# Side-chain swaps in a minibinder against a rice ECM29 repeat protein

The surface covered by the binder was a largely helical patch of an ECM29 ARM-like repeats domain-containing protein from Oryza, with nonpolar side chains at its center and charged ones along its rim. The binder was a 94-residue minibinder with three helices.

Target sequence: MIKFLMKCFQKSDGSDFLQEDLSNCPVSKLCIILEHAMSYEGSSELHALALKSLVDISSRQPKLVSSRYVNRLLWLRTLLGHVDADAREATSRLLGITSSALSSTAALDLLSELTSTFDQNRPSRFENYHGLLCAIGYITAGCLKESYLILGYSRAGFLGG

Starting binder: DEDIENLELLIKLLERFYKIIERFIKMVGNGDDDDDDEEKDLEDMFDKFIEKKKDIFGDDDDDDDENAIEALEKEIKFLKKLLKEVKKKKKKKK

All structures and binding outcomes here were computed predictions, and none was measured. Each candidate was built from the working design, the best so far, and compared with it. Swaps always refer to the binder.

## L7M + F46L

The first candidate was inferior by the score. L7, in helix 1, had only grazed target L151, and F46, in helix 2, had no consistent target contact. The new complex could not be modelled reliably. Such sparse contacts did not explain the loss, though disturbed packing within the binder was possible.

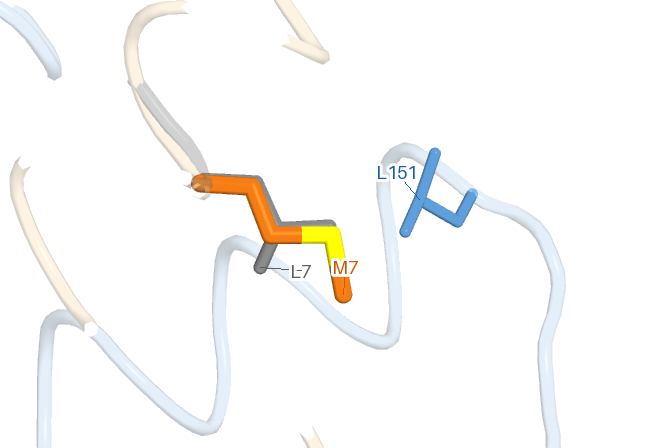
L7M is shown near target L151, with the old side chain gray, the new one orange and target residues blue. Dashes in these pictures mark polar contacts in a single prediction; the text counts only contacts that most of the models share.

## F17D + F46I

This pair gave a predicted loss. F17, in helix 1, had rested against target L133, I136 and G137, and the candidate had no dependable placement. Burying aspartate's charge on that nonpolar patch was probably costly, but the accompanying swap at 46 could also have contributed.

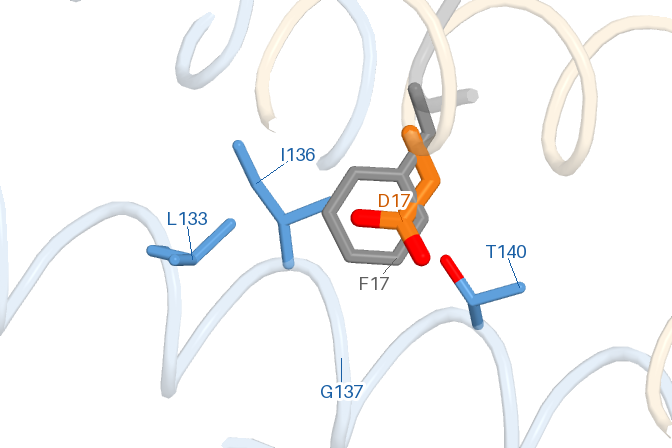
F17D is shown with target L133, I136, G137 and T140.

## L42N + K53F

These helix 2 swaps produced a predicted gain and entered the working design. K53 had made no lasting contact, whereas F53 lay against target T140, A141 and L144. Position 42 exchanged target L133 for F126. A ring covering nonpolar surface was a plausible source of the gain, although neither swap was tested alone here.

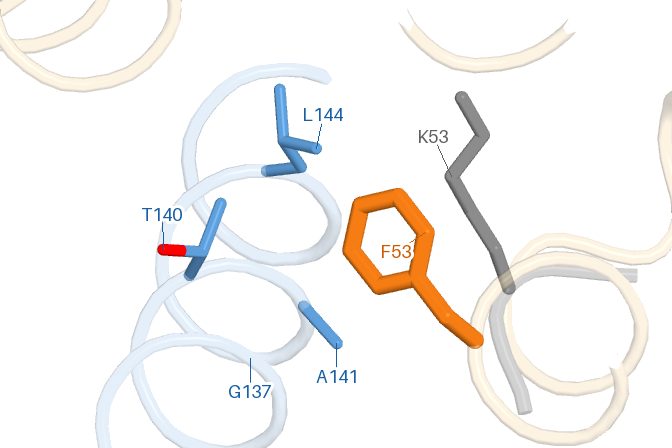
K53F is shown with target G137, T140, A141 and L144, the old binder overlaid on the new pose.

## F17V

Valine at 17 was inferior by the score. It retained target I136 but no longer reached L133 or G137. Since this single swap preserved nonpolar character, the loss suggested that the site also needed phenylalanine's size and shape.

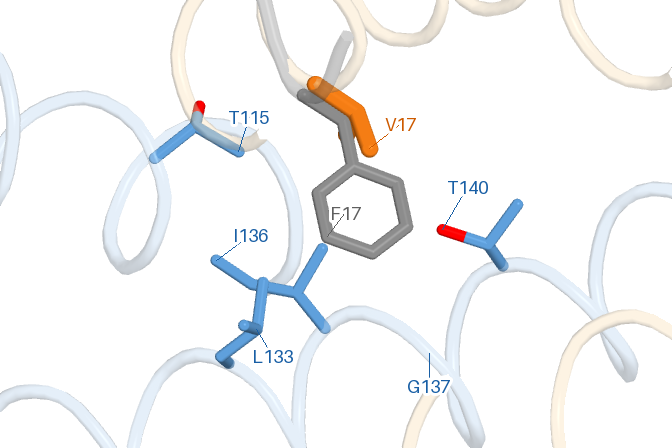
F17V is shown with target L133, I136 and G137 among its neighbors.

## N6D + F57Q

A predicted loss followed these swaps. N6, in helix 1, had hydrogen-bonded to target T105 and touched L108, while F57, in helix 2, had met L144. No reliable bound arrangement emerged. Either the added charge at 6 or the polar amide at 57 might have suited its leucine neighbor poorly.

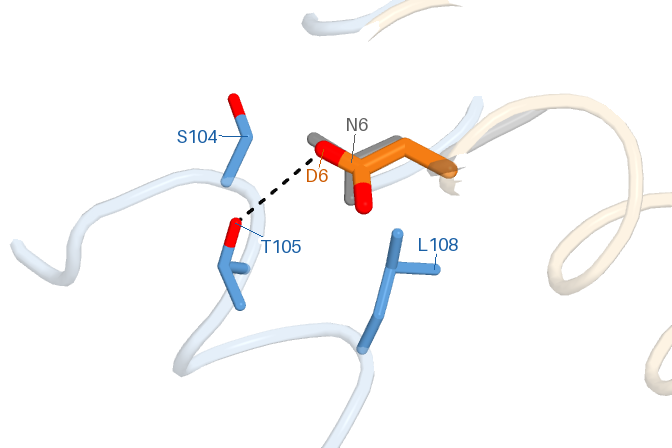
N6D is shown with target S104, T105 and L108.

## M27L + L82Q

This candidate also scored as inferior. M27, in helix 1, had leaned on target Y129, and L82, in helix 3, on L151. The new position on the target was uncertain. Glutamine may have spoiled a leucine-to-leucine contact, or branched L27 may have fitted less easily than flexible methionine.

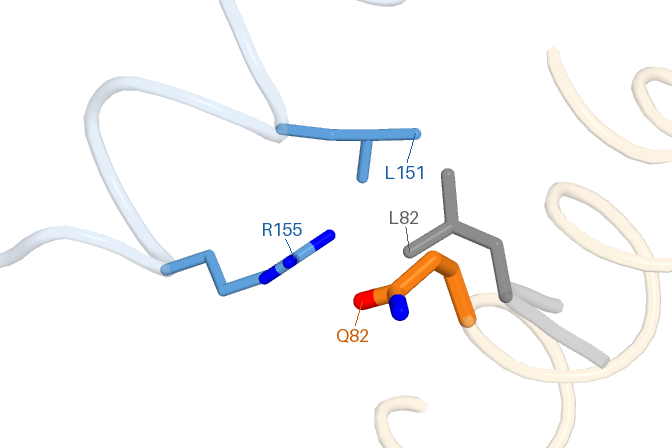
L82Q is shown with target L151 and R155.

## I20E + F57L

The pair was superior by the score and was carried forward. In helix 1, E20 preserved isoleucine's contact with target F118 while adding a salt bridge to R122 and a hydrogen bond to Y129. L57 only brushed target L144 and R155. Glutamate seemed well suited to this boundary, offering carbon atoms to a ring and a carboxylate to polar partners, but its contribution was not isolated.

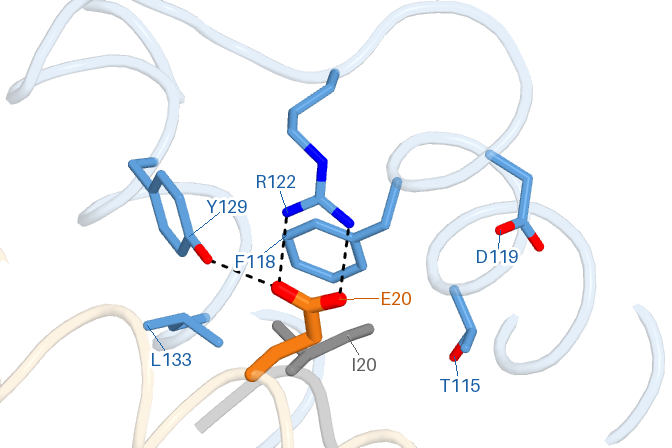
I20E is shown with target F118, R122 and Y129 among its neighbors.

## D3F + G58A

The outcome was a predicted loss. Near the start of helix 1, D3 had touched target L151, and F3 extended that contact to S147 and I150. Loop position 58 stayed clear of the target. Elsewhere, binder E75 lost its salt bridge to target R155, and binder V86 left L151. Broader local contact had not ensured a better interface.

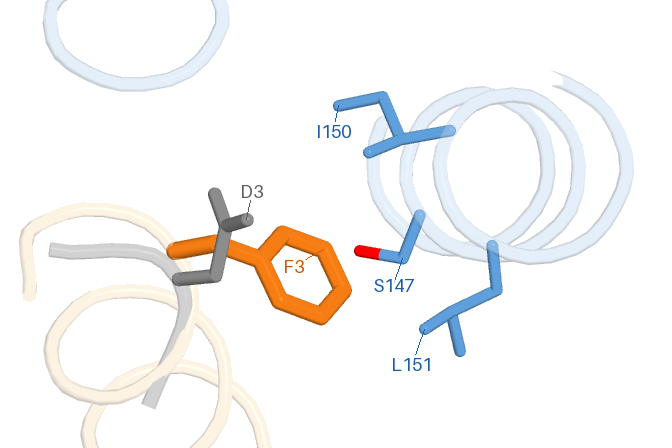
D3F is shown with target S147, I150 and L151.

## G58Q

Glutamine at 58 left the score essentially unchanged and was not kept. Neither residue engaged the target consistently, so the loop appeared not to require glycine. The salt bridge from binder E75 to target R155 vanished here too, making it a weak explanation for the preceding loss.

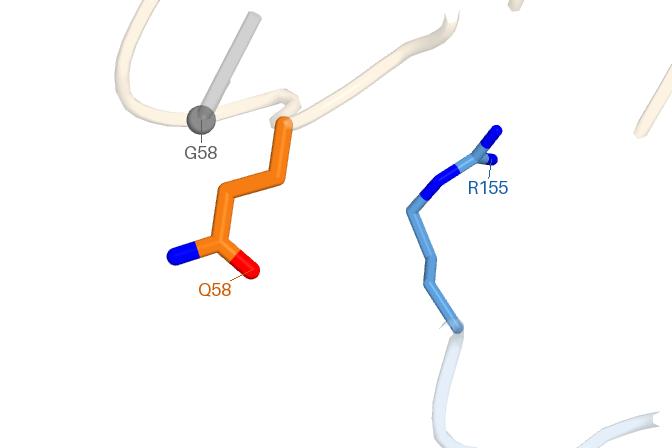
G58Q is shown with target R155.

## D3M + E20R

These swaps brought a large predicted loss. D3 had contacted target L151, and E20 had engaged F118, R122 and Y129. The candidate could not be placed with confidence. Arginine would have replaced attraction to target R122 with repulsion, a likely cause, although D3M could have shared responsibility.

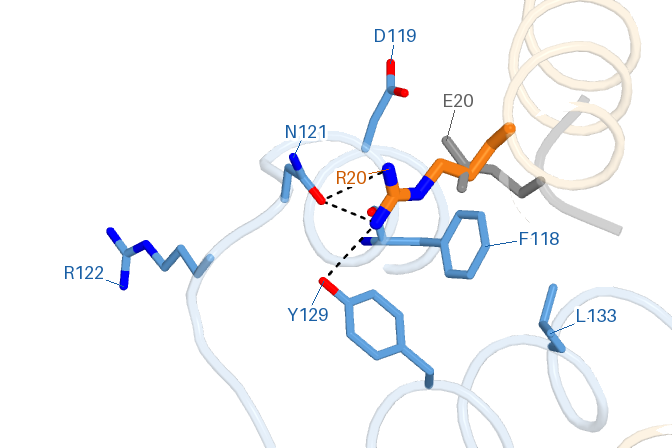
E20R is shown with target F118, R122 and Y129 among its neighbors.

## N42V + F78I

A predicted gain made this candidate the working design. V42 met target F126 as asparagine had, but offered the ring a wholly nonpolar side chain. In helix 3, I78 kept target F158 and L159 while giving up Y148. Binder E38 and D41 also reached F126, and D41 formed a salt bridge with target R88.

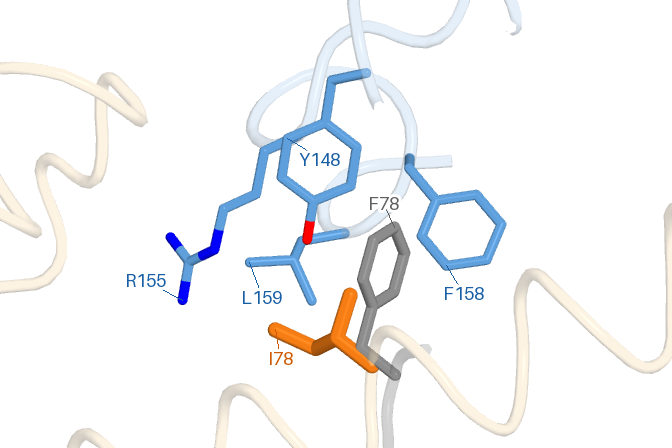
F78I is shown with target Y148, R155, F158 and L159.

## V42N + L57F

Restoring these earlier residues was inferior by the score. N42 barely reached target F126, and binder V28 and E38 lost that ring. F57 lay against target T140 and L144, whereas leucine had met Y148 and R155. Either change could have mattered.

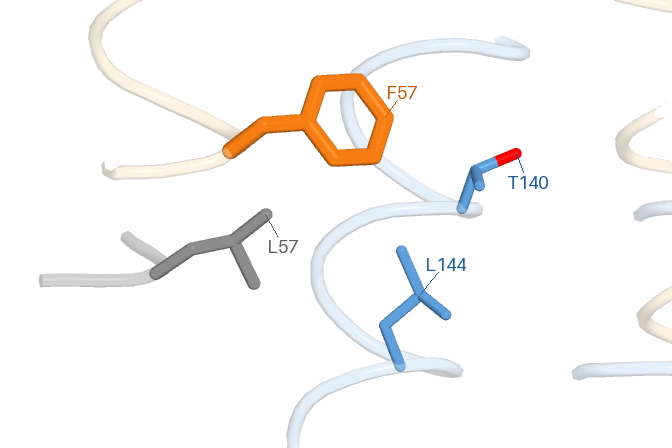
L57F is shown with target T140 and L144, the old binder overlaid on the new pose.

## V42N

On its own, this reversion still gave a predicted loss. Asparagine remained against target F126, although binder E38 and D41 lost their contacts with it. This comparison isolated valine's advantage over asparagine, plausibly because a nonpolar group suited the ring better than an amide.

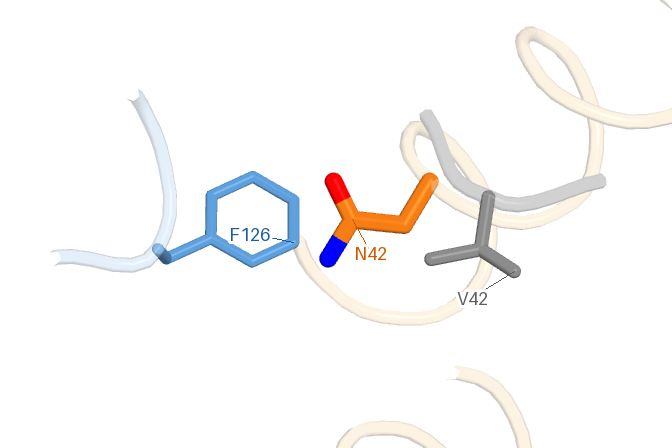
V42N is shown with target F126.

## R16K

The score was about level with lysine at 16, so arginine stayed. Both helix 1 side chains touched target T115, formed a salt bridge with D119 and sat near the like charge of R122. Either long, positive residue apparently served. Binder D41 lost its bridge to target R88 without an evident penalty.

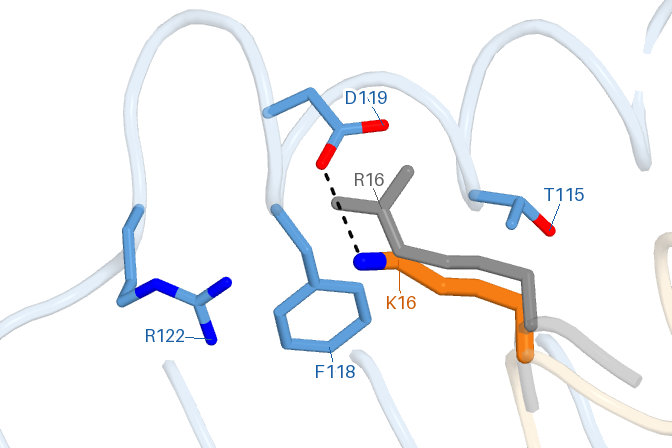
R16K is shown with target T115, F118, D119 and R122.

## E38Q

This swap made no appreciable difference to the score and was set aside. In helix 2, glutamine rested on target F126 just as glutamate had, suggesting that the contact did not depend on charge.

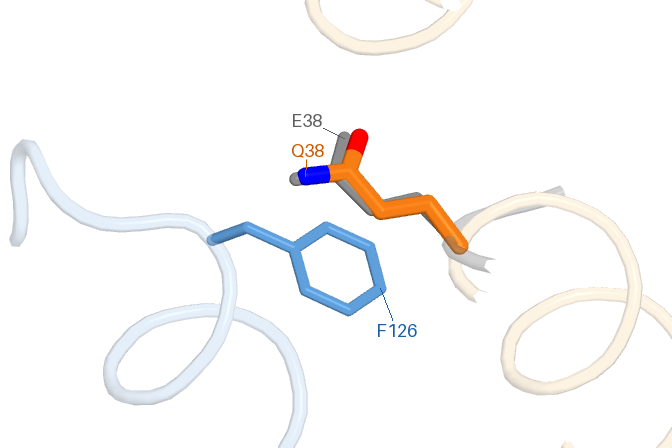
E38Q is shown with target F126.

## F17I + K48H

The result was a predicted loss. Like valine earlier, I17 held only target I136, and binder F24 also lost F126, H130 and L133. In helix 2, K48 had skimmed target E89 and Y138, while H48 made no steady contact. The resemblance to F17V pointed toward position 17, without clearing K48H.

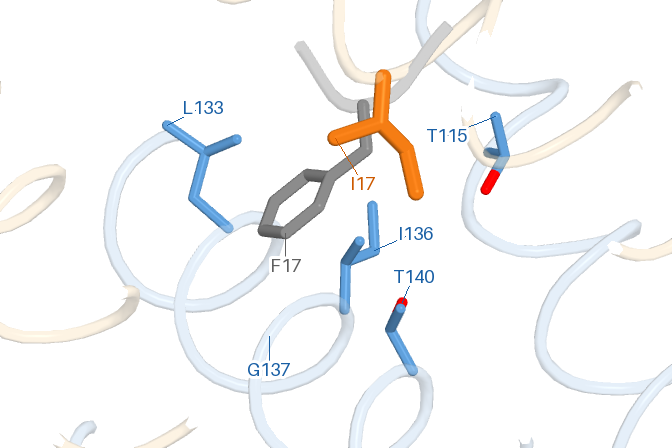
F17I is shown with target L133, I136 and G137 among its neighbors.

## L79V

Valine at 79 was superior by the score and was retained. This helix 3 residue kept target L144 but released Y148. Elsewhere, binder I21 and F46 gained target L133, and binder F49 gained Y138. The shorter side chain may have let the helices settle differently, but those contacts had also appeared with R16K, so they did not fully explain the gain.

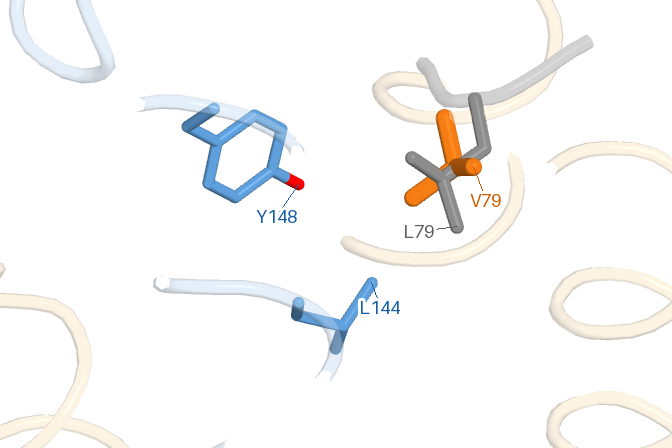
L79V is shown with target L144 and Y148.

## The final design and the target's preferences

The L79V candidate was the best overall, with a confidently modelled interface and a large predicted gain over the start. It carried I20E + L42V + K53F + F57L + F78I + L79V.

Final binder: DEDIENLELLIKLLERFYKEIERFIKMVGNGDDDDDDEEKDVEDMFDKFIEKFKDILGDDDDDDDENAIEALEKEIKIVKKLLKEVKKKKKKKK

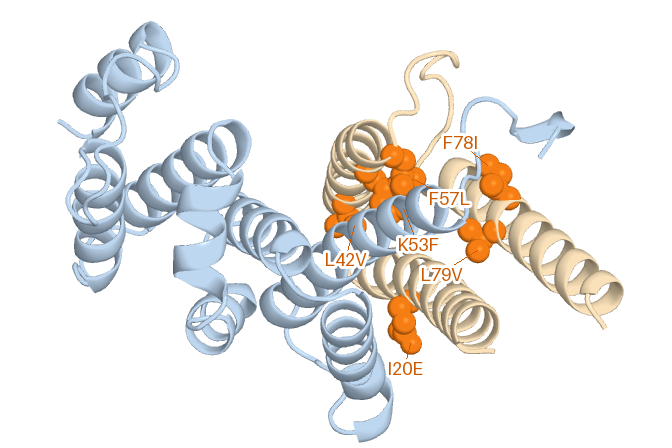
The final complex is shown with the target pale blue, the binder pale orange and the side chains that differ from the start as orange spheres.

The predictions favored a nonpolar center built around binder F17 on target L133, I136 and G137. Binder L10, L13, F24, F49 and L82 extended that surface, though none was varied alone. Single swaps supported phenylalanine over valine at 17, valine over asparagine at 42 beside target F126, and valine over leucine at 79 beside target L144. Aromatic F53 and aliphatic L57 and I78 had support only from paired swaps.

At the rim, the models favored complementary charges: arginine or lysine at binder 16 facing target D119 and, with evidence from pairs only, glutamate at binder 20 facing target R122 and Y129. Binder positions 38 and 58 tolerated glutamine. The predictions argued against shrinking F17 and, less directly, against a positive charge at 20 or polar replacements at 17, 57 and 82.